The target was uroporphyrin-III C-methyltransferase. Its binding site combined a helical face, bearing E78, L79, T81, H82 and S85, with a largely loop segment running from K33 to K43, and F19 and W27 lay alongside. Every structure and outcome here came from computation, and none from an assay.

Target sequence: MSMITIKRVYSDPEDADGFRVLVDRIWPRGMSKENAKLDLWMKDVAPSNELRKWFSHDPDKWDEFKTRYLKELEDKKELITHLKSLEYTNKTLTLIYSARDEKHNNAVVLRELLNKTLGD

Starting minibinder, 94 residues: MKYKPKVFLYKKKGGKLRLVAILDSKLKILKIKEPISKKVLKVLKKEAKKLIKEIKKEEKEEFGMGSVLPKRVKVDGEEYLVLVSNEKDEEEEE

Computed backbone of the complex, before any changes:
Amino acid sequence: MSMITIKRVYSDPEDADGFRVLVDRIWPRGMSKENAKLDLWMKDVAPSNELRKWFSHDPDKWDEFKTRYLKELEDKKELITHLKSLEYTNKTLTLIYSARDEKHNNAVVLRELLNKTLGD
Amino acid sequence: MKYKPKVFLYKKKGGKLRLVAILDSKLKILKIKEPISKKVLKVLKKEAKKLIKEIKKEEKEEFGMGSVLPKRVKVDGEEYLVLVSNEKDEEEEE
Repeated sequence: MSMITIKRVYSDPEDADGFRVLVDRIWPRGMSKENAKLDLWMKDVAPSNELRKWFSHDPDKWDEFKTRYLKELEDKKELITHLKSLEYTNKTLTLIYSARDEKHNNAVVLRELLNKTLGD
Repeated sequence: MKYKPKVFLYKKKGGKLRLVAILDSKLKILKIKEPISKKVLKVLKKEAKKLIKEIKKEEKEEFGMGSVLPKRVKVDGEEYLVLVSNEKDEEEEE
């Protein structure tokens, strides 16, 4: 049995996190490589710079952000496939993000997509 | 903290990608999920070598962490995916 979780990069790493993958395009401000304890930085799965700047963490734009990000992810099937492989191989995959809003961020959308995606 | 390329080979079947093998950074087989011919493996390893070089170049430029580089490859009419992922090396973290 495997699972996908999300966790803010500024929260303490835990062994239970399993495989930790950063899914932001920009490196988290004030975070060292040693403290982040990431297994992988998959910046190409993150929202485009255009979409990130348009959204600007505005909760009123959340529904449209989700729609537009999911559309961007349709062109990134190889990366989605790899994330599913990582989940199954490591039993727990934790999507790491930097946004302060824990409910309205790219990792939430990506987790929802991955949970609906059947791995091979 | 050290990161090394790991190679994932997929075969496309019916519009889906199925994992067929995992290789280490020296292209040694770590795991075989499905049979793969010597001819196909040789071609995919050649492409993986190119991607490993590219990801190491990115590593020098990007905070010491490379990314994931996919490449679709056709061999004898069949489509494969070579994916190189620069992942944390378990031996170095402990």

The starting binder laid its strands against the target helix. Binder F8, L83, S85 and E87 surrounded target H82, while binder V68 reached in among target L40, M42, L79 and H82. Binder P70, R72 and L81 met target E78, and binder Y10 and L17 covered target T81. The binder's N-terminus, its loop around M65 and its K88 engaged the target's K33 to K43 segment. Each variant was built on the best design so far, the incumbent, and compared with it.

## Variant 1: N86R

The computed verdict on N86R was that it was inconsequential. Binder N86, on strand 5, only grazed target D39 and L40, and arginine did the same. Binder M65 lost its contact with target W41 at no evident cost. The starting design remained the incumbent.

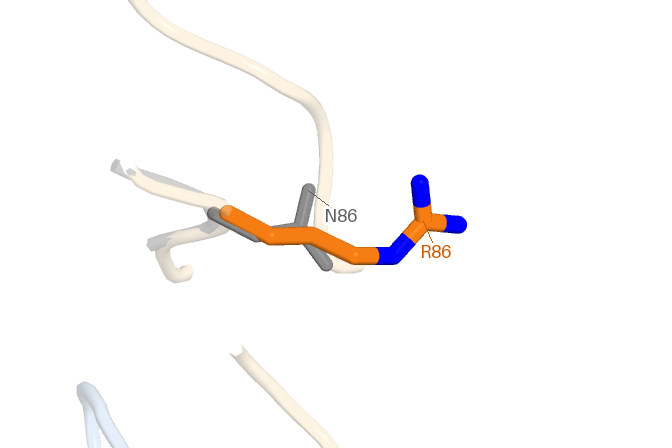
The N86R replacement, with the old side chain gray and the new one orange; target residues, blue in the close-ups, are too distant to appear here. In every panel, a dashed line is a polar contact in that particular model; the description keeps to bonds found in a majority of the models.

## Variant 2: F63N

Under F63N, the predicted affinity hardly moved. The ring of F63, in a binder loop, had rested on target W27, whereas asparagine only brushed target W27 and K33. The hydrogen bond from binder Y10 to target S85 also disappeared. Neither interaction seemed essential, but the replacement was not kept.

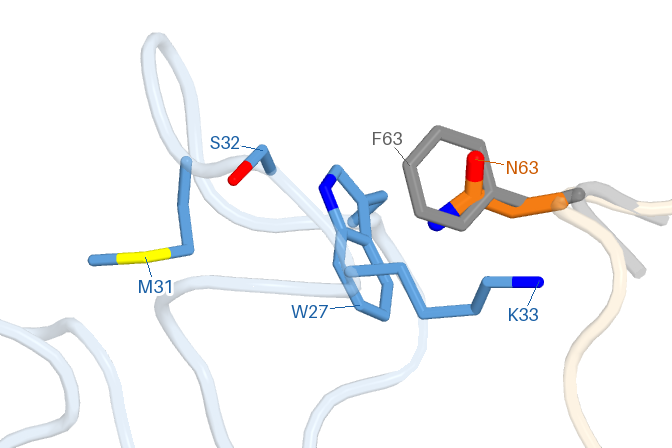
F63N beside target W27, M31, S32 and K33.

## Variant 3: F63I and V68I

Modeling suggested that, with F63I and V68I, the binder lost much of its affinity. Binder I63 left target W27 and only skimmed target K33. On strand 4, binder I68 kept valine's contacts with target L40, M42 and L79 but lost H82. Since removing the F63 ring had been tolerated, I suspected the extra bulk at 68, although the pairing left that unproven. Both replacements were dropped.

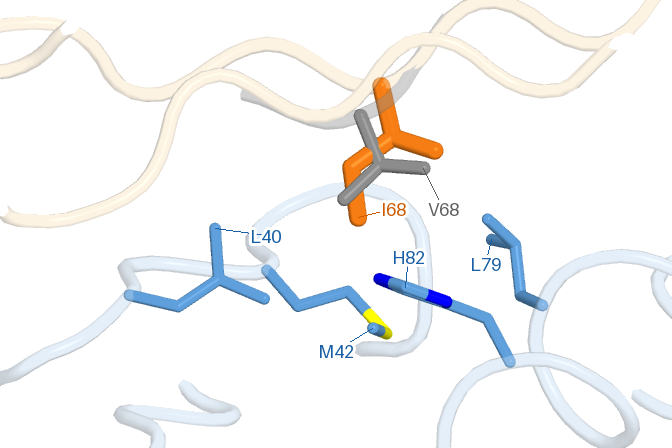
V68I among target L40, M42, L79 and H82.

## Variant 4: F8I

Variant F8I behaved in the prediction as a severely compromised binder. F8, on binder strand 1, had lain against target H82, and with isoleucine there the binder could not be placed reliably. A flat aromatic ring probably covered the histidine in a way that a shorter, branched side chain could not. F8 stayed.

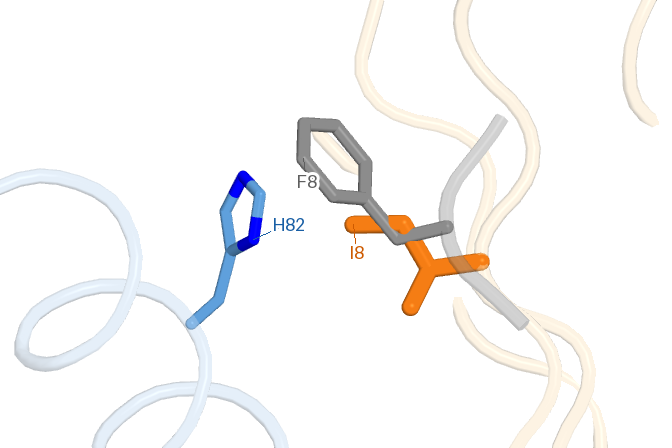
F8I next to target H82.

## Variant 5: M1E

M1E was predicted to be strongly detrimental. The binder's N-terminal methionine had leaned on target K33, and the variant had no dependable binding geometry. Glutamate might have been expected to suit a neighboring lysine, so the contacts did not readily explain a loss this large. Methionine was retained.

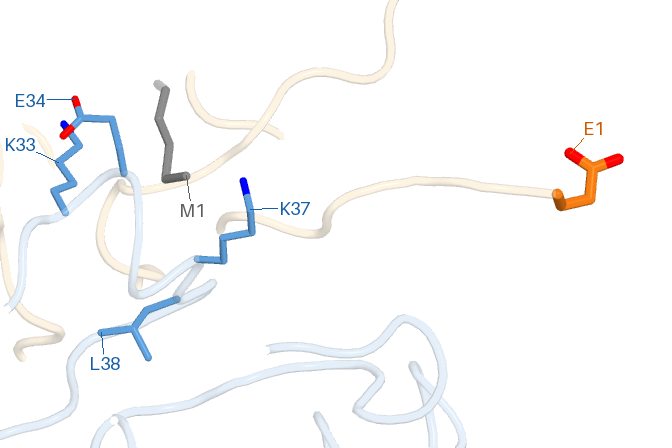
M1E, superimposed on the earlier design's pose, with target K33, E34, K37 and L38.

## Variant 6: S85Y

Under S85Y, the modeled affinity fell steeply. Binder S85, on strand 5, had sat against target H82 and hydrogen-bonded to it. The variant gave no trustworthy complex and was discarded. Tyrosine also carries a hydroxyl, but at the far end of a large ring, which probably could neither fit this space nor reproduce the bond.

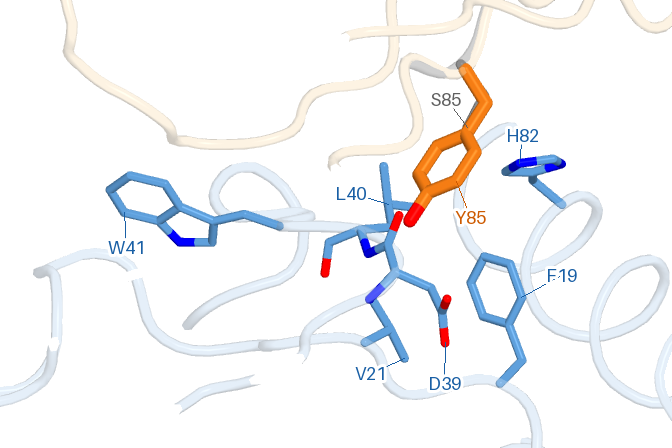
S85Y, overlaid on the earlier design's pose, with target F19, V21, D39, L40, W41 and H82.

## Variant 7: L83K

Modeling suggested that L83K cost the binder a great deal of affinity. Binder L83, on strand 5, had offered target H82 a nonpolar surface, and with lysine the docking became uncertain. The likely problem was the cost of partly burying a charge beside the histidine. The starting design still stood.

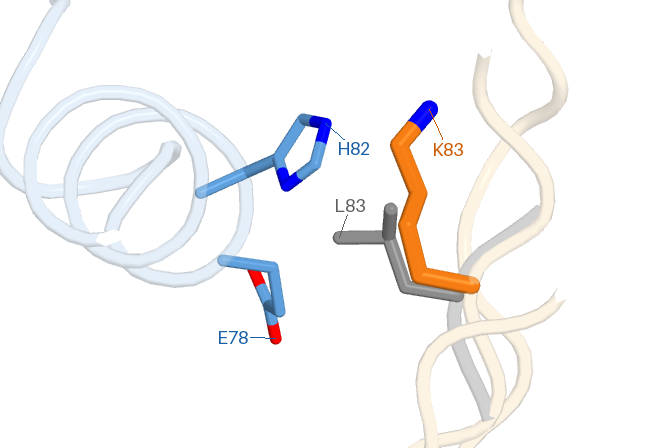
L83K, placed on the earlier design's pose, near target E78 and H82.

## Variant 8: E34R

Variant E34R behaved as an improved binder in the model. Binder E34, in a loop, had made no consistent contact with the target. Arginine formed a salt bridge with target D120, and the neighboring binder K33 gained a bridge to the same aspartate. Reversing the charge apparently turned this loop into a basic patch suited to an acidic partner. The variant became the incumbent, and E34R was carried forward.

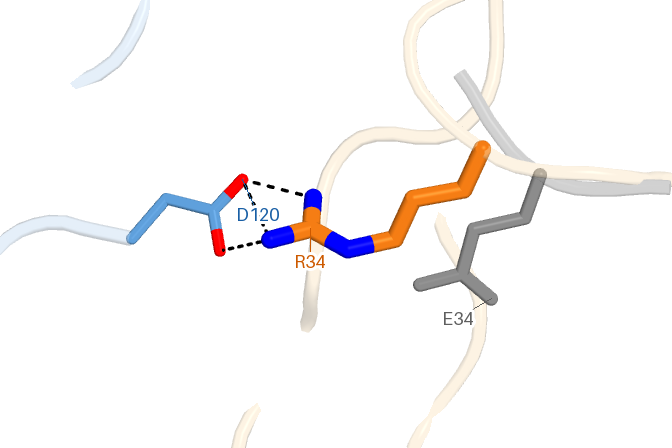
E34R with target D120.

## Variant 9: L19Y and V68L

The computed verdict on L19Y with V68L was strongly unfavorable. Binder L19, on strand 2, had been in only glancing contact with target D120, while binder V68 had nestled among target L40, M42, L79 and H82. The variant could not be positioned with confidence. Leucine may have fitted valine's recess poorly, but the tyrosine could also have been responsible. Neither was kept.

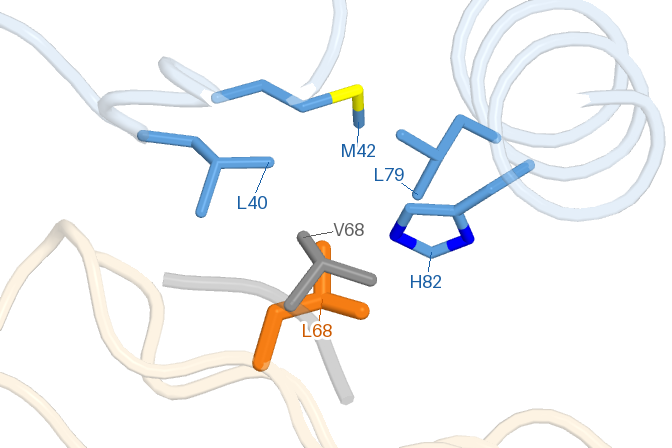
V68L among target L40, M42, L79 and H82.

## Variant 10: L83Y and K88Y

Under L83Y and K88Y, both on strand 5, the predicted affinity dropped sharply. Binder L83 had touched target H82, and binder K88 had lain along target D39, joined to it by a backbone hydrogen bond. No reliable arrangement emerged for the variant. Either ring might have crowded the strand away from the target, and the incumbent was unchanged.

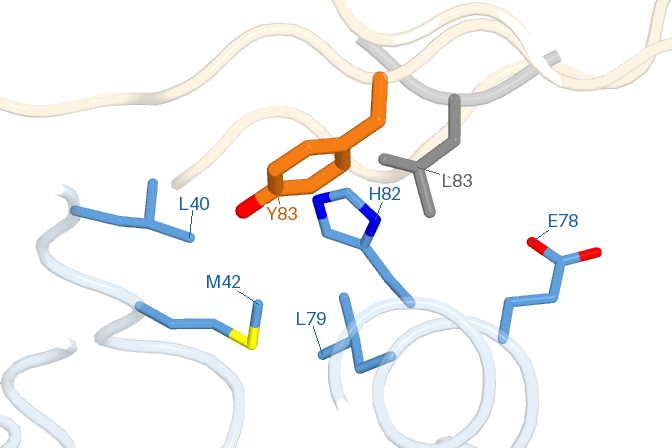
L83Y with target L40, M42, E78, L79 and H82.

## Variant 11: F8V

Modeling indicated a large loss of affinity upon F8V. Where phenylalanine had covered target H82, valine scarcely reached it. Binder V68 also lost contact with that histidine, and binder R34 lost its salt bridge to target D120. Together with F8I, this suggested that a short, branched side chain could not stand in for the ring. F8 was kept.

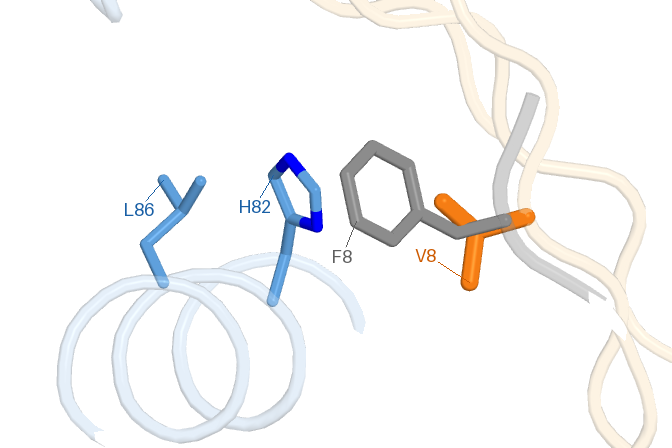
F8V beside target H82 and L86.

## Variant 12: Y3H

Variant Y3H was predicted to be a much weaker binder. Binder Y3, on strand 1, had hydrogen-bonded to the backbone of target L38 and rested against target D39. Histidine bonded to the D39 backbone instead. Binder M1 picked up a contact with target K37, but binder K33 lost its bridge to target D120. Tyrosine's longer reach probably mattered in seating this edge of the binder, and the replacement was rejected.

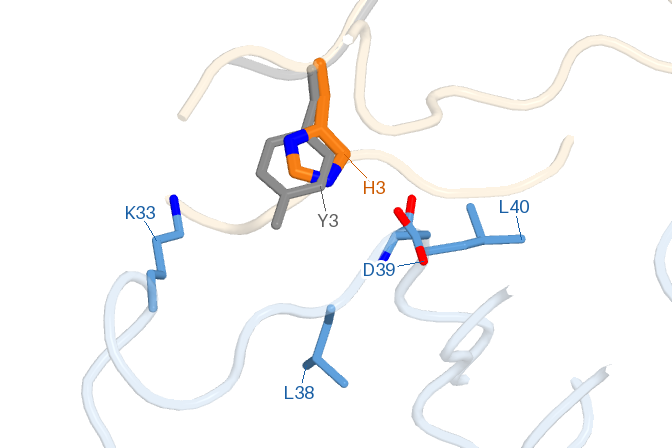
Y3H with target K33, L38, D39 and L40.

## Variant 13: M1I and V68I

M1I with V68I was computed to be detrimental. In the incumbent, binder M1 only brushed target K33 and E34, and isoleucine did likewise. Binder I68 again held target L40, M42 and L79 while losing H82. That recurring loss pointed toward position 68, though V68I was not isolated here either. The pair was set aside.

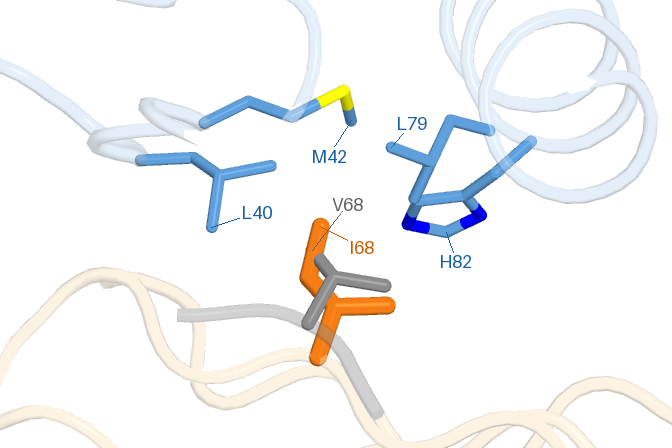
V68I with target L40, M42, L79 and H82.

## Variant 14: L81Y

Under L81Y, the expected affinity moved downward. Tyrosine, on binder strand 5, kept leucine's contact with target E78, and binder L83 now touched E78 too. However, binder Y10 lost its hydrogen bond to target S85, binder L17 left target T81, and binder V68 left target H82. The larger ring seemed to shift the sheet against the helix. Leucine stayed.

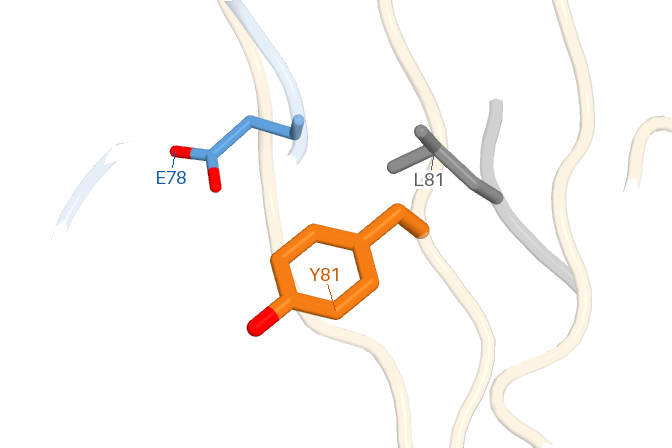
L81Y next to target E78.

## Variant 15: P70Y and K88R

Modeling suggested that, with P70Y and K88R, the binder gained affinity. Binder P70, on strand 4, had touched target E78, and tyrosine extended that contact to target L79. Binder R88 preserved lysine's packing and backbone hydrogen bond with target D39. Broader coverage of the helix was a plausible source of the gain, but the two contributions could not be separated. Both replacements joined E34R in the new incumbent.

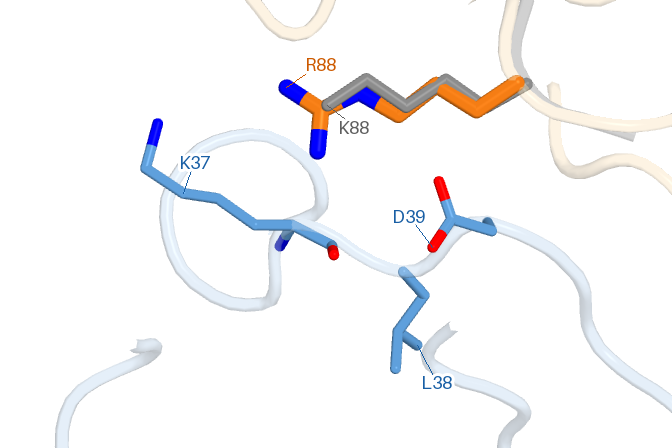
K88R beside target K37, L38 and D39.

## Variant 16: F8Y and G14K

The variant with F8Y and G14K behaved in the model as roughly equivalent to the incumbent. Binder F8 had by now been touching target S85 as well as H82, and tyrosine kept the histidine contact. Binder position 14, in a loop, made no lasting contact as either glycine or lysine. The result fitted a preference for an aromatic ring at position 8, but neither replacement was adopted.

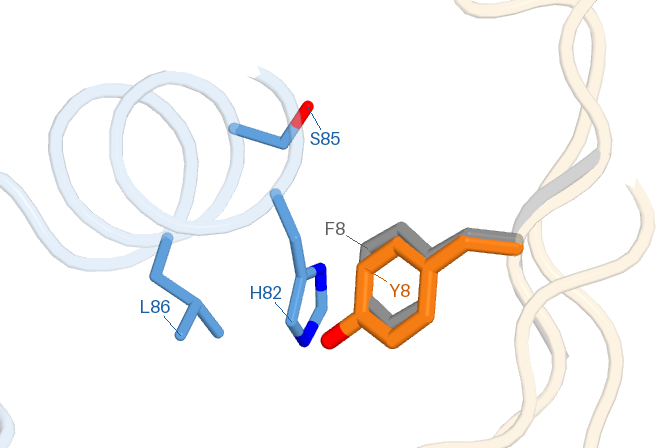
F8Y with target H82, S85 and L86.

## Variant 17: E87D

The prediction for E87D was strongly detrimental. Binder E87, on strand 5, had rested against target F19, and aspartate still did, while a backbone hydrogen bond between binder F63 and target K33 was lost. The charge was unchanged, so side-chain length presumably mattered, but the contacts did not account for the size of the effect. Glutamate was retained.

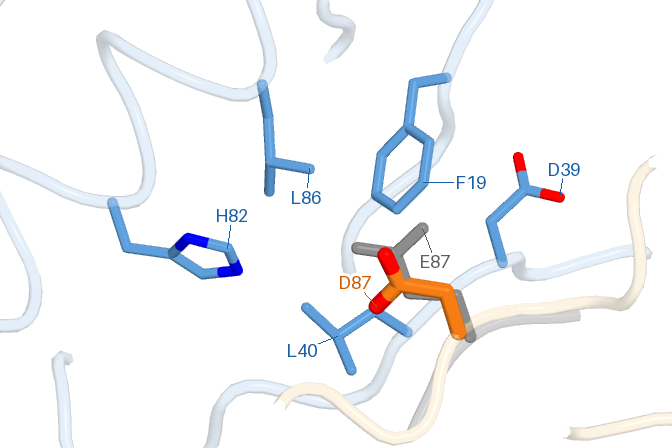
E87D with target F19, D39, L40, H82 and L86.

## Variant 18: L83I

Under L83I, the computed affinity stayed about level. Isoleucine met target H82 as leucine had, and binder L17 lost a contact with target E78 without apparent penalty. A nonpolar side chain of the same size seemed sufficient here, despite its different branching. The incumbent kept its leucine.

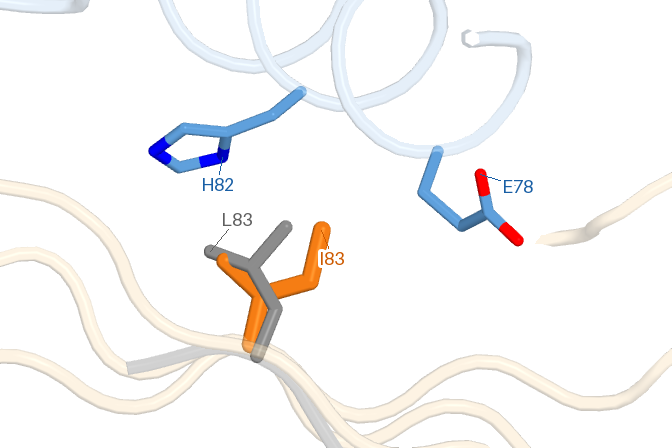
L83I beside target E78 and H82.

## Variant 19: L83K

Modeling suggested that L83K, now made on the incumbent carrying E34R, P70Y and K88R, again caused a large loss of affinity. With lysine in place of the leucine against target H82, the binder's placement was once more unresolved. Gains elsewhere apparently could not offset a charge at this nonpolar contact, and the variant was discarded.

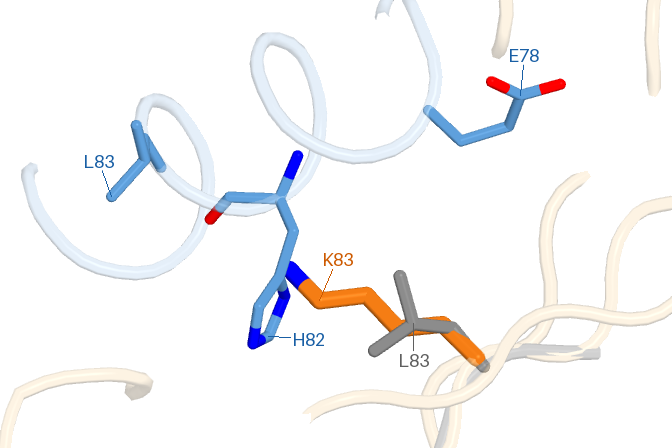
Binder L83K, overlaid on the earlier design's pose, with the target's E78, H82 and L83.

## The resulting design

The best design overall carried E34R, P70Y and K88R. It was predicted to bind far better than the starting design, and its interface was modeled with confidence.

Final sequence: MKYKPKVFLYKKKGGKLRLVAILDSKLKILKIKRPISKKVLKVLKKEAKKLIKEIKKEEKEEFGMGSVLYKRVKVDGEEYLVLVSNERDEEEEE

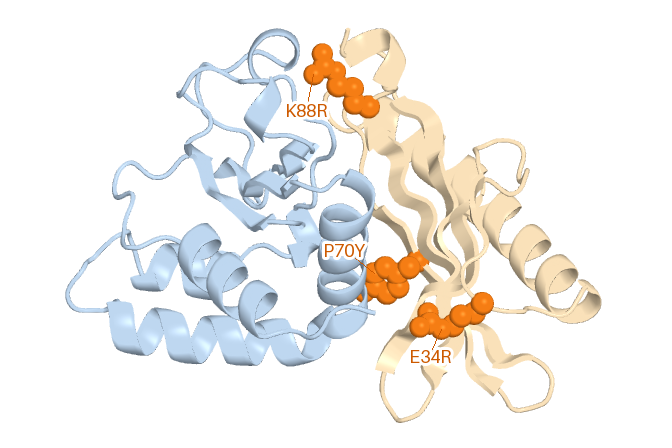
The whole final complex, with the target pale blue, the binder pale orange and the side chains that differ from the start as orange spheres.

## What the target wanted

The predictions favored a close fit around target H82. That meant an aromatic ring at binder position 8, a medium aliphatic side chain such as leucine or isoleucine at 83, and a small, hydrogen-bonding serine at 85. Valine was the safest choice at binder 68, since every variant that enlarged it fared worse, although each also carried another replacement.

Around that center, the predictions favored a basic binder loop, K33 and R34, facing target D120. Near target E78, they preferred leucine to tyrosine at binder 81. They also favored binder Y70, across target E78 and L79, in combination with binder R88 along target D39. Binder Y3, reaching the backbone of target L38, and binder E87, against target F19, were both worth preserving. Binder positions 63 and 86 looked more forgiving, accepting asparagine and arginine respectively.

The changes to avoid in the binder, on these predictions, were short, branched side chains at 8, lysine at 83, a bulky ring at 81 or 85, and glutamate at the N-terminus. Even the seemingly conservative shortening of Y3 to histidine or E87 to aspartate was strongly disfavored.